A methionine on a helix of the target, with a histidine one turn before it and a phenylalanine in the loop just beyond, marked the site examined here. The target was a DUF1232 domain-containing protein from Bacteria candidate phyla, possibly a single domain of it.

Target sequence: MPDKSRLQRQIEASLRRLIDRFTAYAATAQRPDHRELLAGTFVYLLDEDDLVPDQIPNIGYLDDLMLFLAVTPHLTEAGQANPVLSRAELEQELAFVEKHKAMLFTRVDPSIDRIRQKGREAVDRLADLCHQISERYSHLGREEP

Starting design, a 63-residue minibinder: SKSKIEEKIETLQDNSEFLEFMIEDLEEKYAKKPSEEIEKEIKYYKAKKKVIEEEIKVLKKMQ

Modelled complex:
Amino acid sequence: MPDKSRLQRQIEASLRRLIDRFTAYAATAQRPDHRELLAGTFVYLLDEDDLVPDQIPNIGYLDDLMLFLAVTPHLTEAGQANPVLSRAELEQELAFVEKHKAMLFTRVDPSIDRIRQKGREAVDRLADLCHQISERYSHLGREEP
Amino acid sequence: SKSKIEEKIETLQDNSEFLEFMIEDLEEKYAKKPSEEIEKEIKYYKAKKKVIEEEIKVLKKMQ
Repeated sequence: MPDKSRLQRQIEASLRRLIDRFTAYAATAQRPDHRELLAGTFVYLLDEDDLVPDQIPNIGYLDDLMLFLAVTPHLTEAGQANPVLSRAELEQELAFVEKHKAMLFTRVDPSIDRIRQKGREAVDRLADLCHQISERYSHLGREEP
Repeated sequence: SKSKIEEKIETLQDNSEFLEFMIEDLEEKYAKKPSEEIEKEIKYYKAKKKVIEEEIKVLKKMQ
């Protein structure tokens, strides 16, 4: 399986960036509402396959990317810098997923209220969730220098 | 412009090819380990691919 398509590599690179940015922010975030969103995002990612025995990597990765992008705007207030993506970066990633939207919106539930609810239940485990996310995606995009 | 339509067709063609590979991979996995979840995924992505192919046809007529 060494020959990934250009689209596969683009998806994996975007997802790697968001995982790195979200886990880095989770290590330092102090706002209770942000910590809840981060924890809920990670729980949702780890539990997304309750109904599917194995994750389908390329479609599942697009759904994972869209989840991160749906949460990102809620990690800031108006007029403040977003701690995980700049406005330009967010717009770039959203344009990327829009180009491929026919492959999205199958398995992603973008309900922020549901993410917050999962986060309230798990926020005390945020550091453990970060570790699990880092481990689950540890080989994503590692072939590039 | 025409370049915008051509760009959209190319993106949709990329998506259709990607879904075809995913469907083939899922069908192989289903043959090895049948499950209702995999069957549901196959049906869903086949429907998405069909919609994409119809959109490509419409856009090609606009050229």

All structures and outcomes came from a structure prediction model rather than measurement, and real binding may differ. The starting design could not be placed on the target with confidence. Each variant was made from the best design so far and compared with it.

## Variant 1: positions 15 and 21

Swapping asparagine 15 to histidine and phenylalanine 21 to tyrosine improved predicted binding. The binder now had a defined pose, with both residues presented by its first helix. His15 hydrogen-bonded to target His100 and packed against it and Met103, while Tyr21 lay along target Pro2, Asp3, Lys4 and Gln8. Rings with polar groups plausibly suited these partly polar surfaces, although neither swap was tested alone. Both were carried forward.

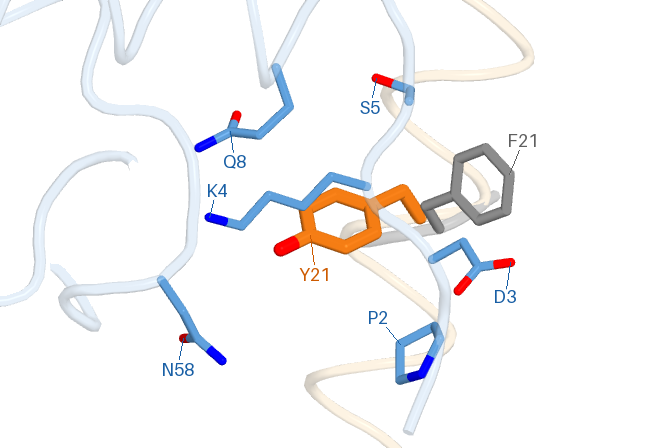
Phenylalanine 21 to tyrosine near target Pro2, Asp3, Lys4 and Gln8, with the old binder laid onto the new pose, the old side chain gray, the new one orange and target residues blue. Throughout, dashed lines are the polar contacts of just the one model drawn; some don't hold up in repeat predictions, and the text doesn't count them.

## Variant 2: positions 38 and 48

The variant with isoleucine 38 to leucine and lysine 48 to arginine, both in the second helix, showed essentially no change in computed affinity and was not kept. Neither residue at 38 touched the target consistently. Like lysine, Arg48 hydrogen-bonded to the backbone of target Met103 and packed against that residue, though it no longer reached Leu104. One long, basic side chain apparently substituted for the other.

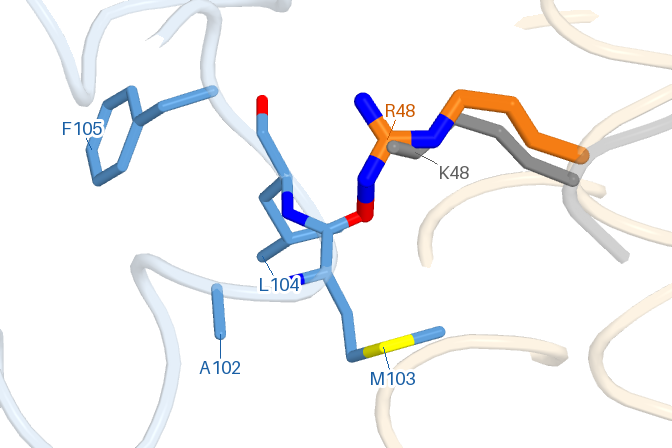
Lysine 48 to arginine beside target Met103 and Leu104.

## Variant 3: positions 17 and 19

Glutamate 17 to tyrosine with leucine 19 to isoleucine was a setback for predicted binding and was dropped. Glu17 had rested on target Ser5 and Leu19 had grazed Met103, but the variant could not be placed reliably. Such modest contacts did not explain the result, though a bulky ring or a beta-branched residue may have fitted the first helix poorly.

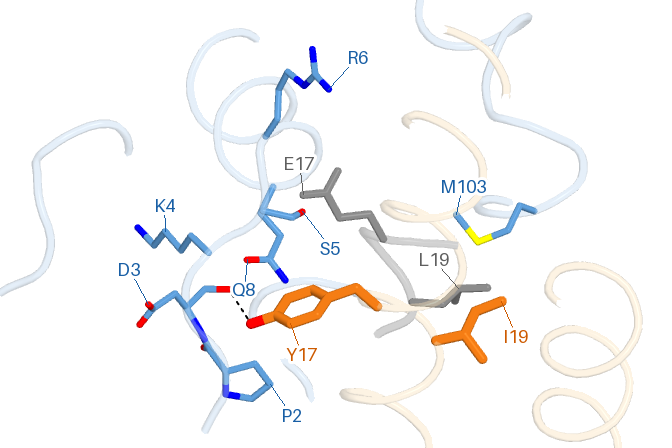
Glutamate 17 to tyrosine and leucine 19 to isoleucine, with target Ser5, Arg6 and Met103.

## Variant 4: positions 18 and 41

Following phenylalanine 18 to valine and glutamate 41 to leucine, the target was expected to be bound less well than by the best design so far. The pose became uncertain, and the swaps were discarded. Phe18 had filled a largely nonpolar patch formed by target Leu7, Gln8, Ile11 and Leu104, whereas Glu41 had only brushed Ile56 and Ile59. Valine was probably too short to span that patch.

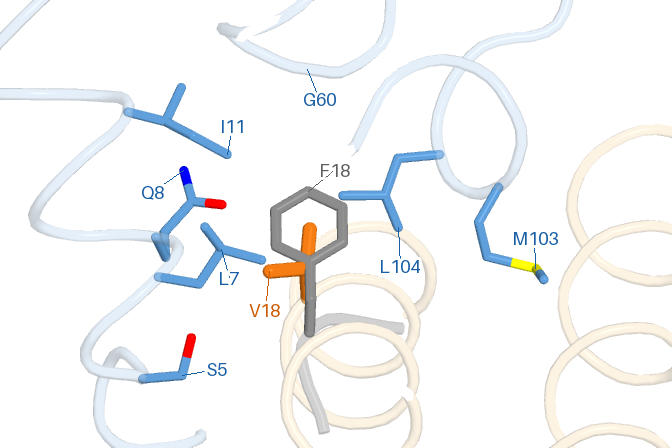
Phenylalanine 18 to valine among target Leu7, Gln8, Ile11 and Leu104.

## Variant 5: positions 24 and 25

Glutamate 24 to aspartate and aspartate 25 to threonine left the binder about equally potent in the model, and neither was adopted. Asp24 packed on target Pro2 as glutamate had. Thr25 only skimmed Pro2 and lacked aspartate's faint contact with Asn58. These short, polar replacements evidently added little nonpolar surface.

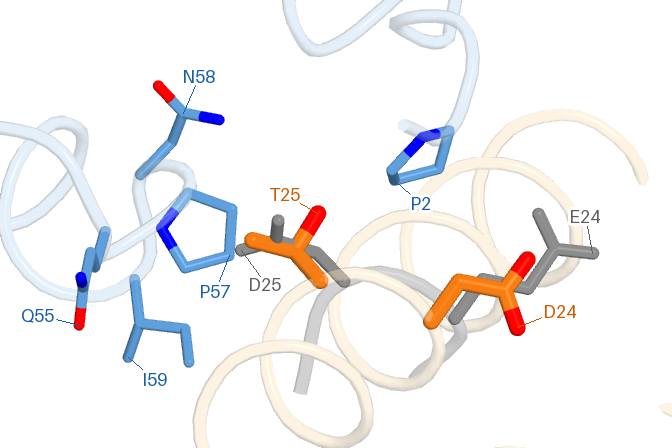
Glutamate 24 to aspartate and aspartate 25 to threonine near target Pro2 and Asn58.

## Variant 6: positions 21 and 29

For tyrosine 21 to phenylalanine with lysine 29 to proline, the model indicated impaired binding. No reliable pose remained, and the pair was set aside. The first swap removed the hydroxyl from the ring lying along the target's N-terminal residues. The second replaced a marginal contact with target Ile56 by a residue that tends to break helices. Either could have been responsible.

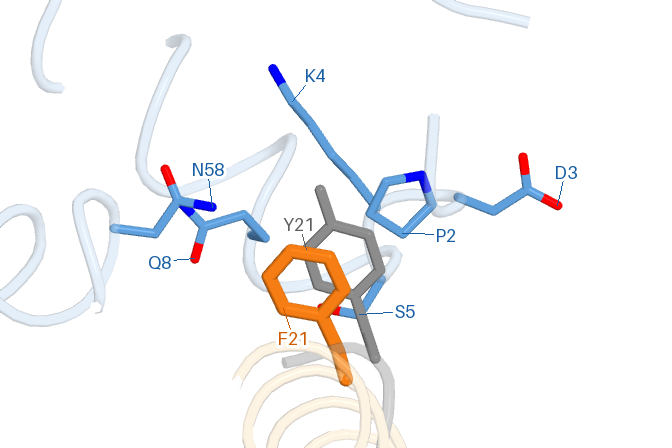
Tyrosine 21 to phenylalanine beside target Pro2, Asp3, Lys4 and Gln8.

## Variant 7: positions 41 and 48

Glutamate 41 to aspartate with lysine 48 to methionine gave no appreciable change in predicted affinity and was not retained. Met48, lacking an amine, lost the hydrogen bond to the backbone of target Met103 and only grazed Met103 and Phe105. Meanwhile, binder Asp41, Tyr44 and Tyr45 settled on target Pro57, and Tyr45 hydrogen-bonded to the backbone of target Asn58. These gains may have offset the loss.

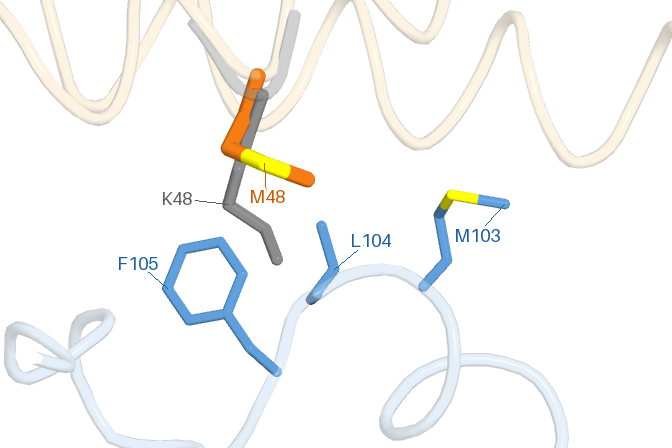
Lysine 48 to methionine near target Met103, Leu104 and Phe105.

## Variant 8: positions 18 and 24

Phenylalanine 18 to arginine with glutamate 24 to arginine was a large setback for modelled binding and was rejected. The binder no longer had a dependable pose. Placing a charge against target Leu7 and Ile11, where the Phe18 ring had been, seemed the likelier cause, although the swap beside target Pro2 could have contributed.

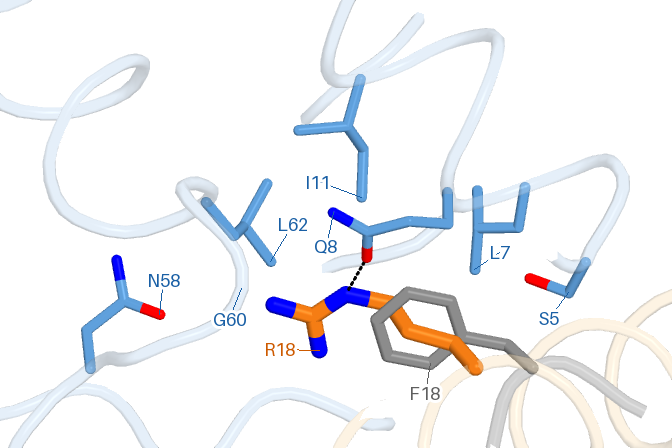
Phenylalanine 18 to arginine near target Leu7, Gln8 and Ile11.

## Variant 9: positions 24 and 25

After glutamate 24 to lysine and aspartate 25 to leucine, the target was predicted to be bound better than by the best design so far. Lys24 preserved the packing on target Pro2. Leu25 packed on both Met1 and Pro2, where aspartate had made only glancing contacts with Pro2 and Asn58. A larger, nonpolar side chain plausibly matched this end of the target, though the charge reversal at 24 may also have helped. Both swaps were carried forward.

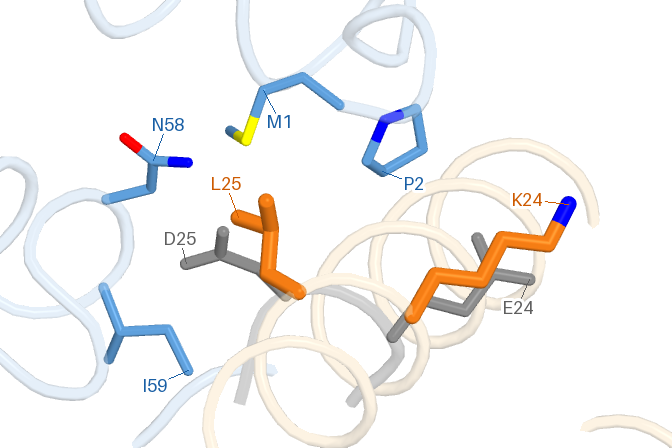
Glutamate 24 to lysine and aspartate 25 to leucine beside target Met1 and Pro2.

## Variant 10: positions 17 and 38

Glutamate 17 to threonine and isoleucine 38 to serine made the binder less potent in the prediction and were not kept. Thr17 packed on target Ser5, whereas glutamate had lightly touched Ser5 and Arg6. Position 38 stayed clear of the target, and binder Phe18 gained contact with target Met103. The contacts did not account for the decline, which might have reflected a less stable binder fold or the loss of an acid near target Arg6.

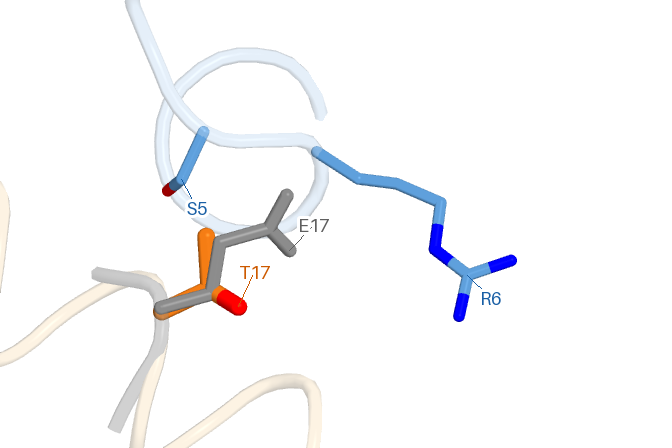
Glutamate 17 to threonine near target Ser5 and Arg6.

## Variant 11: positions 18 and 48

The model indicated severely impaired binding for phenylalanine 18 to valine with lysine 48 to tyrosine. The pose was lost and the variant discarded. Phe18 had been contacting target Leu7, Gln8, Ile11, Ile59 and Leu104, and Lys48 had been hydrogen-bonded to the backbone of target Met103. Valine 18 had also been present in variant 4, which pointed to the missing ring, though Tyr48 may have deepened the loss.

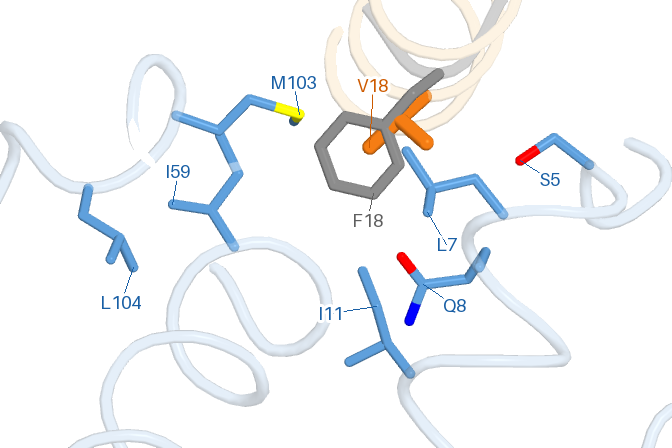
Phenylalanine 18 to valine among target Leu7, Ile11, Ile59 and Leu104.

## Variant 12: positions 41 and 45

The variant with glutamate 41 to tyrosine and tyrosine 45 to phenylalanine showed a large gain in computed affinity. Glu41 had rested on target Ile56, whereas Tyr41 reached Pro53 and Phe105. Phe45 kept the contact with target Ile59 and added Phe105. The neighboring rings on the second helix thus converged on one aromatic target residue, probably burying more nonpolar surface.

Elsewhere, binder Leu25 gained target Ile56, and binder Phe18 exchanged target Leu104 for Met103. The hydrogen bond from binder Lys48 moved from the backbone of target Met103 to that of Ala102. Both swaps were carried forward, with their separate contributions unresolved.

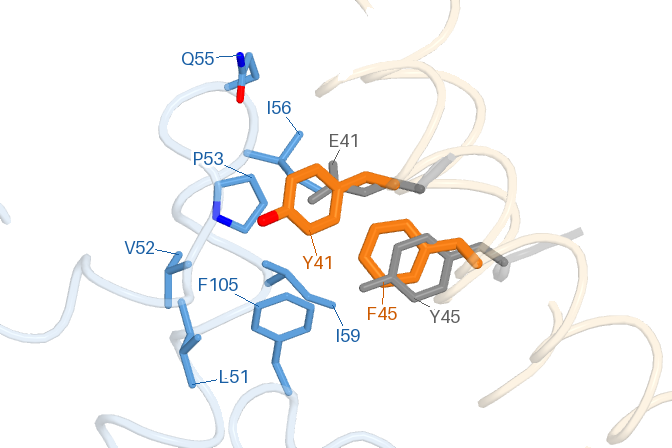
Glutamate 41 to tyrosine and tyrosine 45 to phenylalanine, with target Pro53, Ile56, Ile59 and Phe105.

## Variant 13: positions 37 and 38

Glutamate 37 to leucine with isoleucine 38 to leucine counted against predicted binding and was dropped. Position 37 made no lasting contact before or after, and Leu38 merely grazed target Ile56. The contacts offered no explanation, although Leu37 may have left a nonpolar group exposed to solvent.

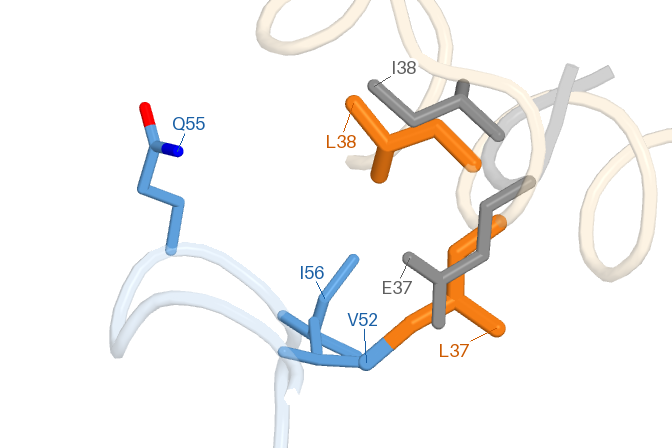
Glutamate 37 to leucine and isoleucine 38 to leucine near target Gln55 and Ile56.

## Variant 14: positions 25 and 26

With leucine 25 to serine and leucine 26 to isoleucine, the target was expected to be bound far less well than by the best design so far, which was retained. Leu25 had bridged target Met1, Pro2 and Ile56, but serine only brushed Pro2 and Pro57. Ile26 still packed on target Ile56, as binder Tyr41 now did, while binder Phe45 lost target Phe105. Together with variant 9, this suggested that position 25 needed nonpolar bulk.

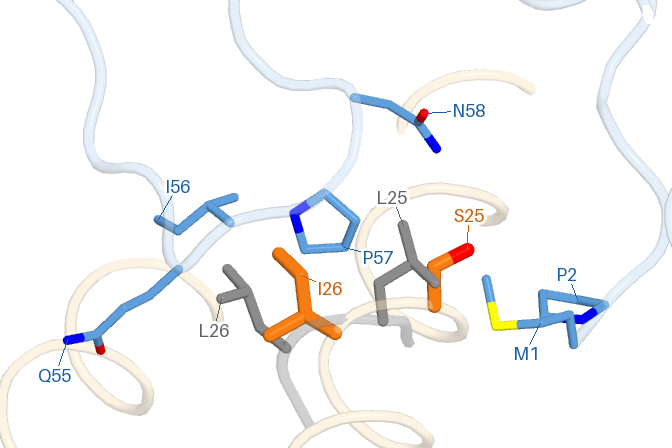
Leucine 25 to serine and leucine 26 to isoleucine near target Met1, Pro2 and Ile56.

## Variant 15: positions 21 and 41

Tyrosine 21 to asparagine and tyrosine 41 to valine rendered the binder much less potent in the model and were rejected. Asn21 hydrogen-bonded to the backbone of target Asp3 but gave up the ring's broad packing. Val41 contacted target Ile56 instead of Pro53 and Phe105. Binder Leu25 also lost target Pro2, and binder Glu28 lost its hydrogen bond to the backbone of target Met1. The new polar contact apparently could not replace the missing aromatic surface.

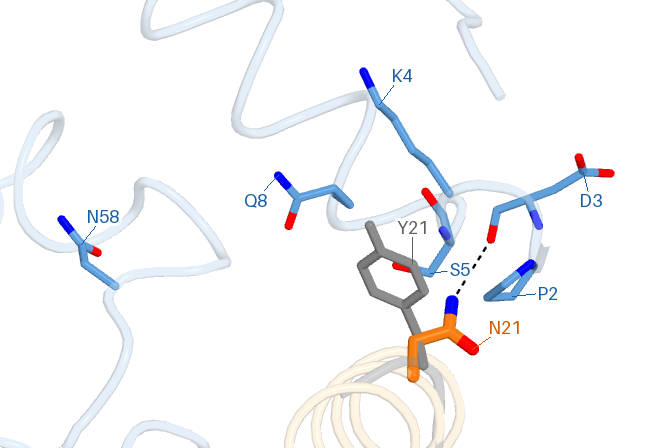
Tyrosine 21 to asparagine beside target Pro2, Asp3, Lys4 and Gln8.

## Variant 16: positions 38 and 44

Isoleucine 38 to valine with tyrosine 44 to threonine left modelled binding essentially unaltered and was not adopted. Val38 lightly touched target Gln55, and Thr44 lost tyrosine's faint contact with target Phe105. Both positions seemed peripheral enough to tolerate these smaller residues.

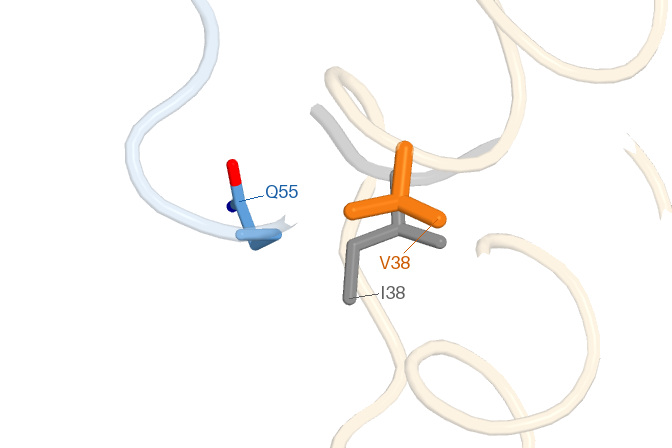
Isoleucine 38 to valine near target Gln55.

## Variant 17: positions 38 and 41

Isoleucine 38 to leucine with tyrosine 41 to glutamine produced a large loss in predicted affinity and was discarded. Gln41 no longer packed on target Pro53 and Phe105 and only skimmed Gln55 and Ile59, while Leu38 brushed Asp54. Binder Lys29 lost target Gln55, and binder Lys48 lost its hydrogen bond to the backbone of target Ala102. Because Leu38 had been tolerated in an earlier background in variant 2, removal of the ring at 41 was the more probable cause.

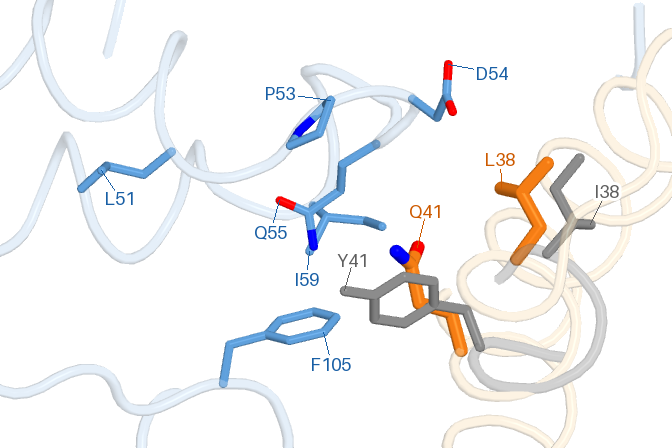
Isoleucine 38 to leucine and tyrosine 41 to glutamine, with target Pro53, Asp54, Gln55 and Phe105.

## Final design and site preferences

Variant 12 was the best design overall, with a confidently modelled interface and far better predicted binding than the start. It carried His15, Tyr21, Lys24, Leu25, Tyr41 and Phe45.

Final sequence: SKSKIEEKIETLQDHSEFLEYMIKLLEEKYAKKPSEEIEKYIKYFKAKKKVIEEEIKVLKKMQ

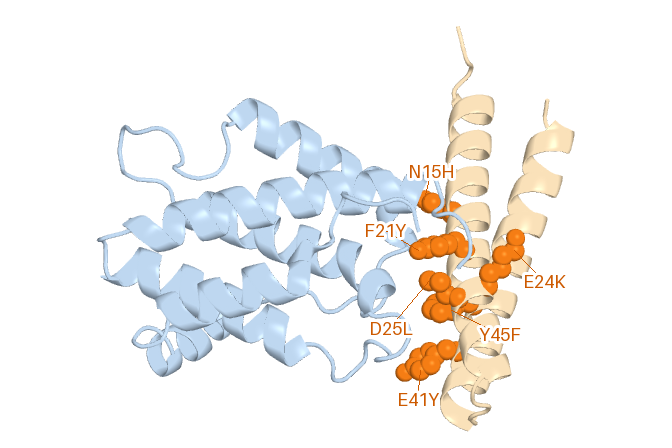
The final complex, with the target pale blue, the binder pale orange and side chains that differ from the start as orange spheres.

On the binder's first helix, the predictions favored phenylalanine at 18 against target Leu7, Gln8, Ile11 and Met103, and tyrosine at 21 along the target's N-terminal loop. They also favored a sizeable aliphatic residue at 25 between target Met1, Pro2 and Ile56, and histidine at 15 against target His100. On the second helix, they favored aromatic rings at 41 and 45, meeting at target Phe105.

Polar contacts bordered this core: a salt bridge from binder Asp14 to target Arg6, and hydrogen bonds from binder Glu28 and Lys48 to the target backbone. The first two were never varied, and Lys48, which sat near the like charge of target Arg107, appeared replaceable by arginine or methionine.

Since swaps came in pairs, preferences at single positions remained inferences. On that basis, the predictions argued against proline within a helix and added nonpolar residues away from the interface, and most consistently against small or strongly polar replacements for the large side chains at 18, 21, 25 and 41.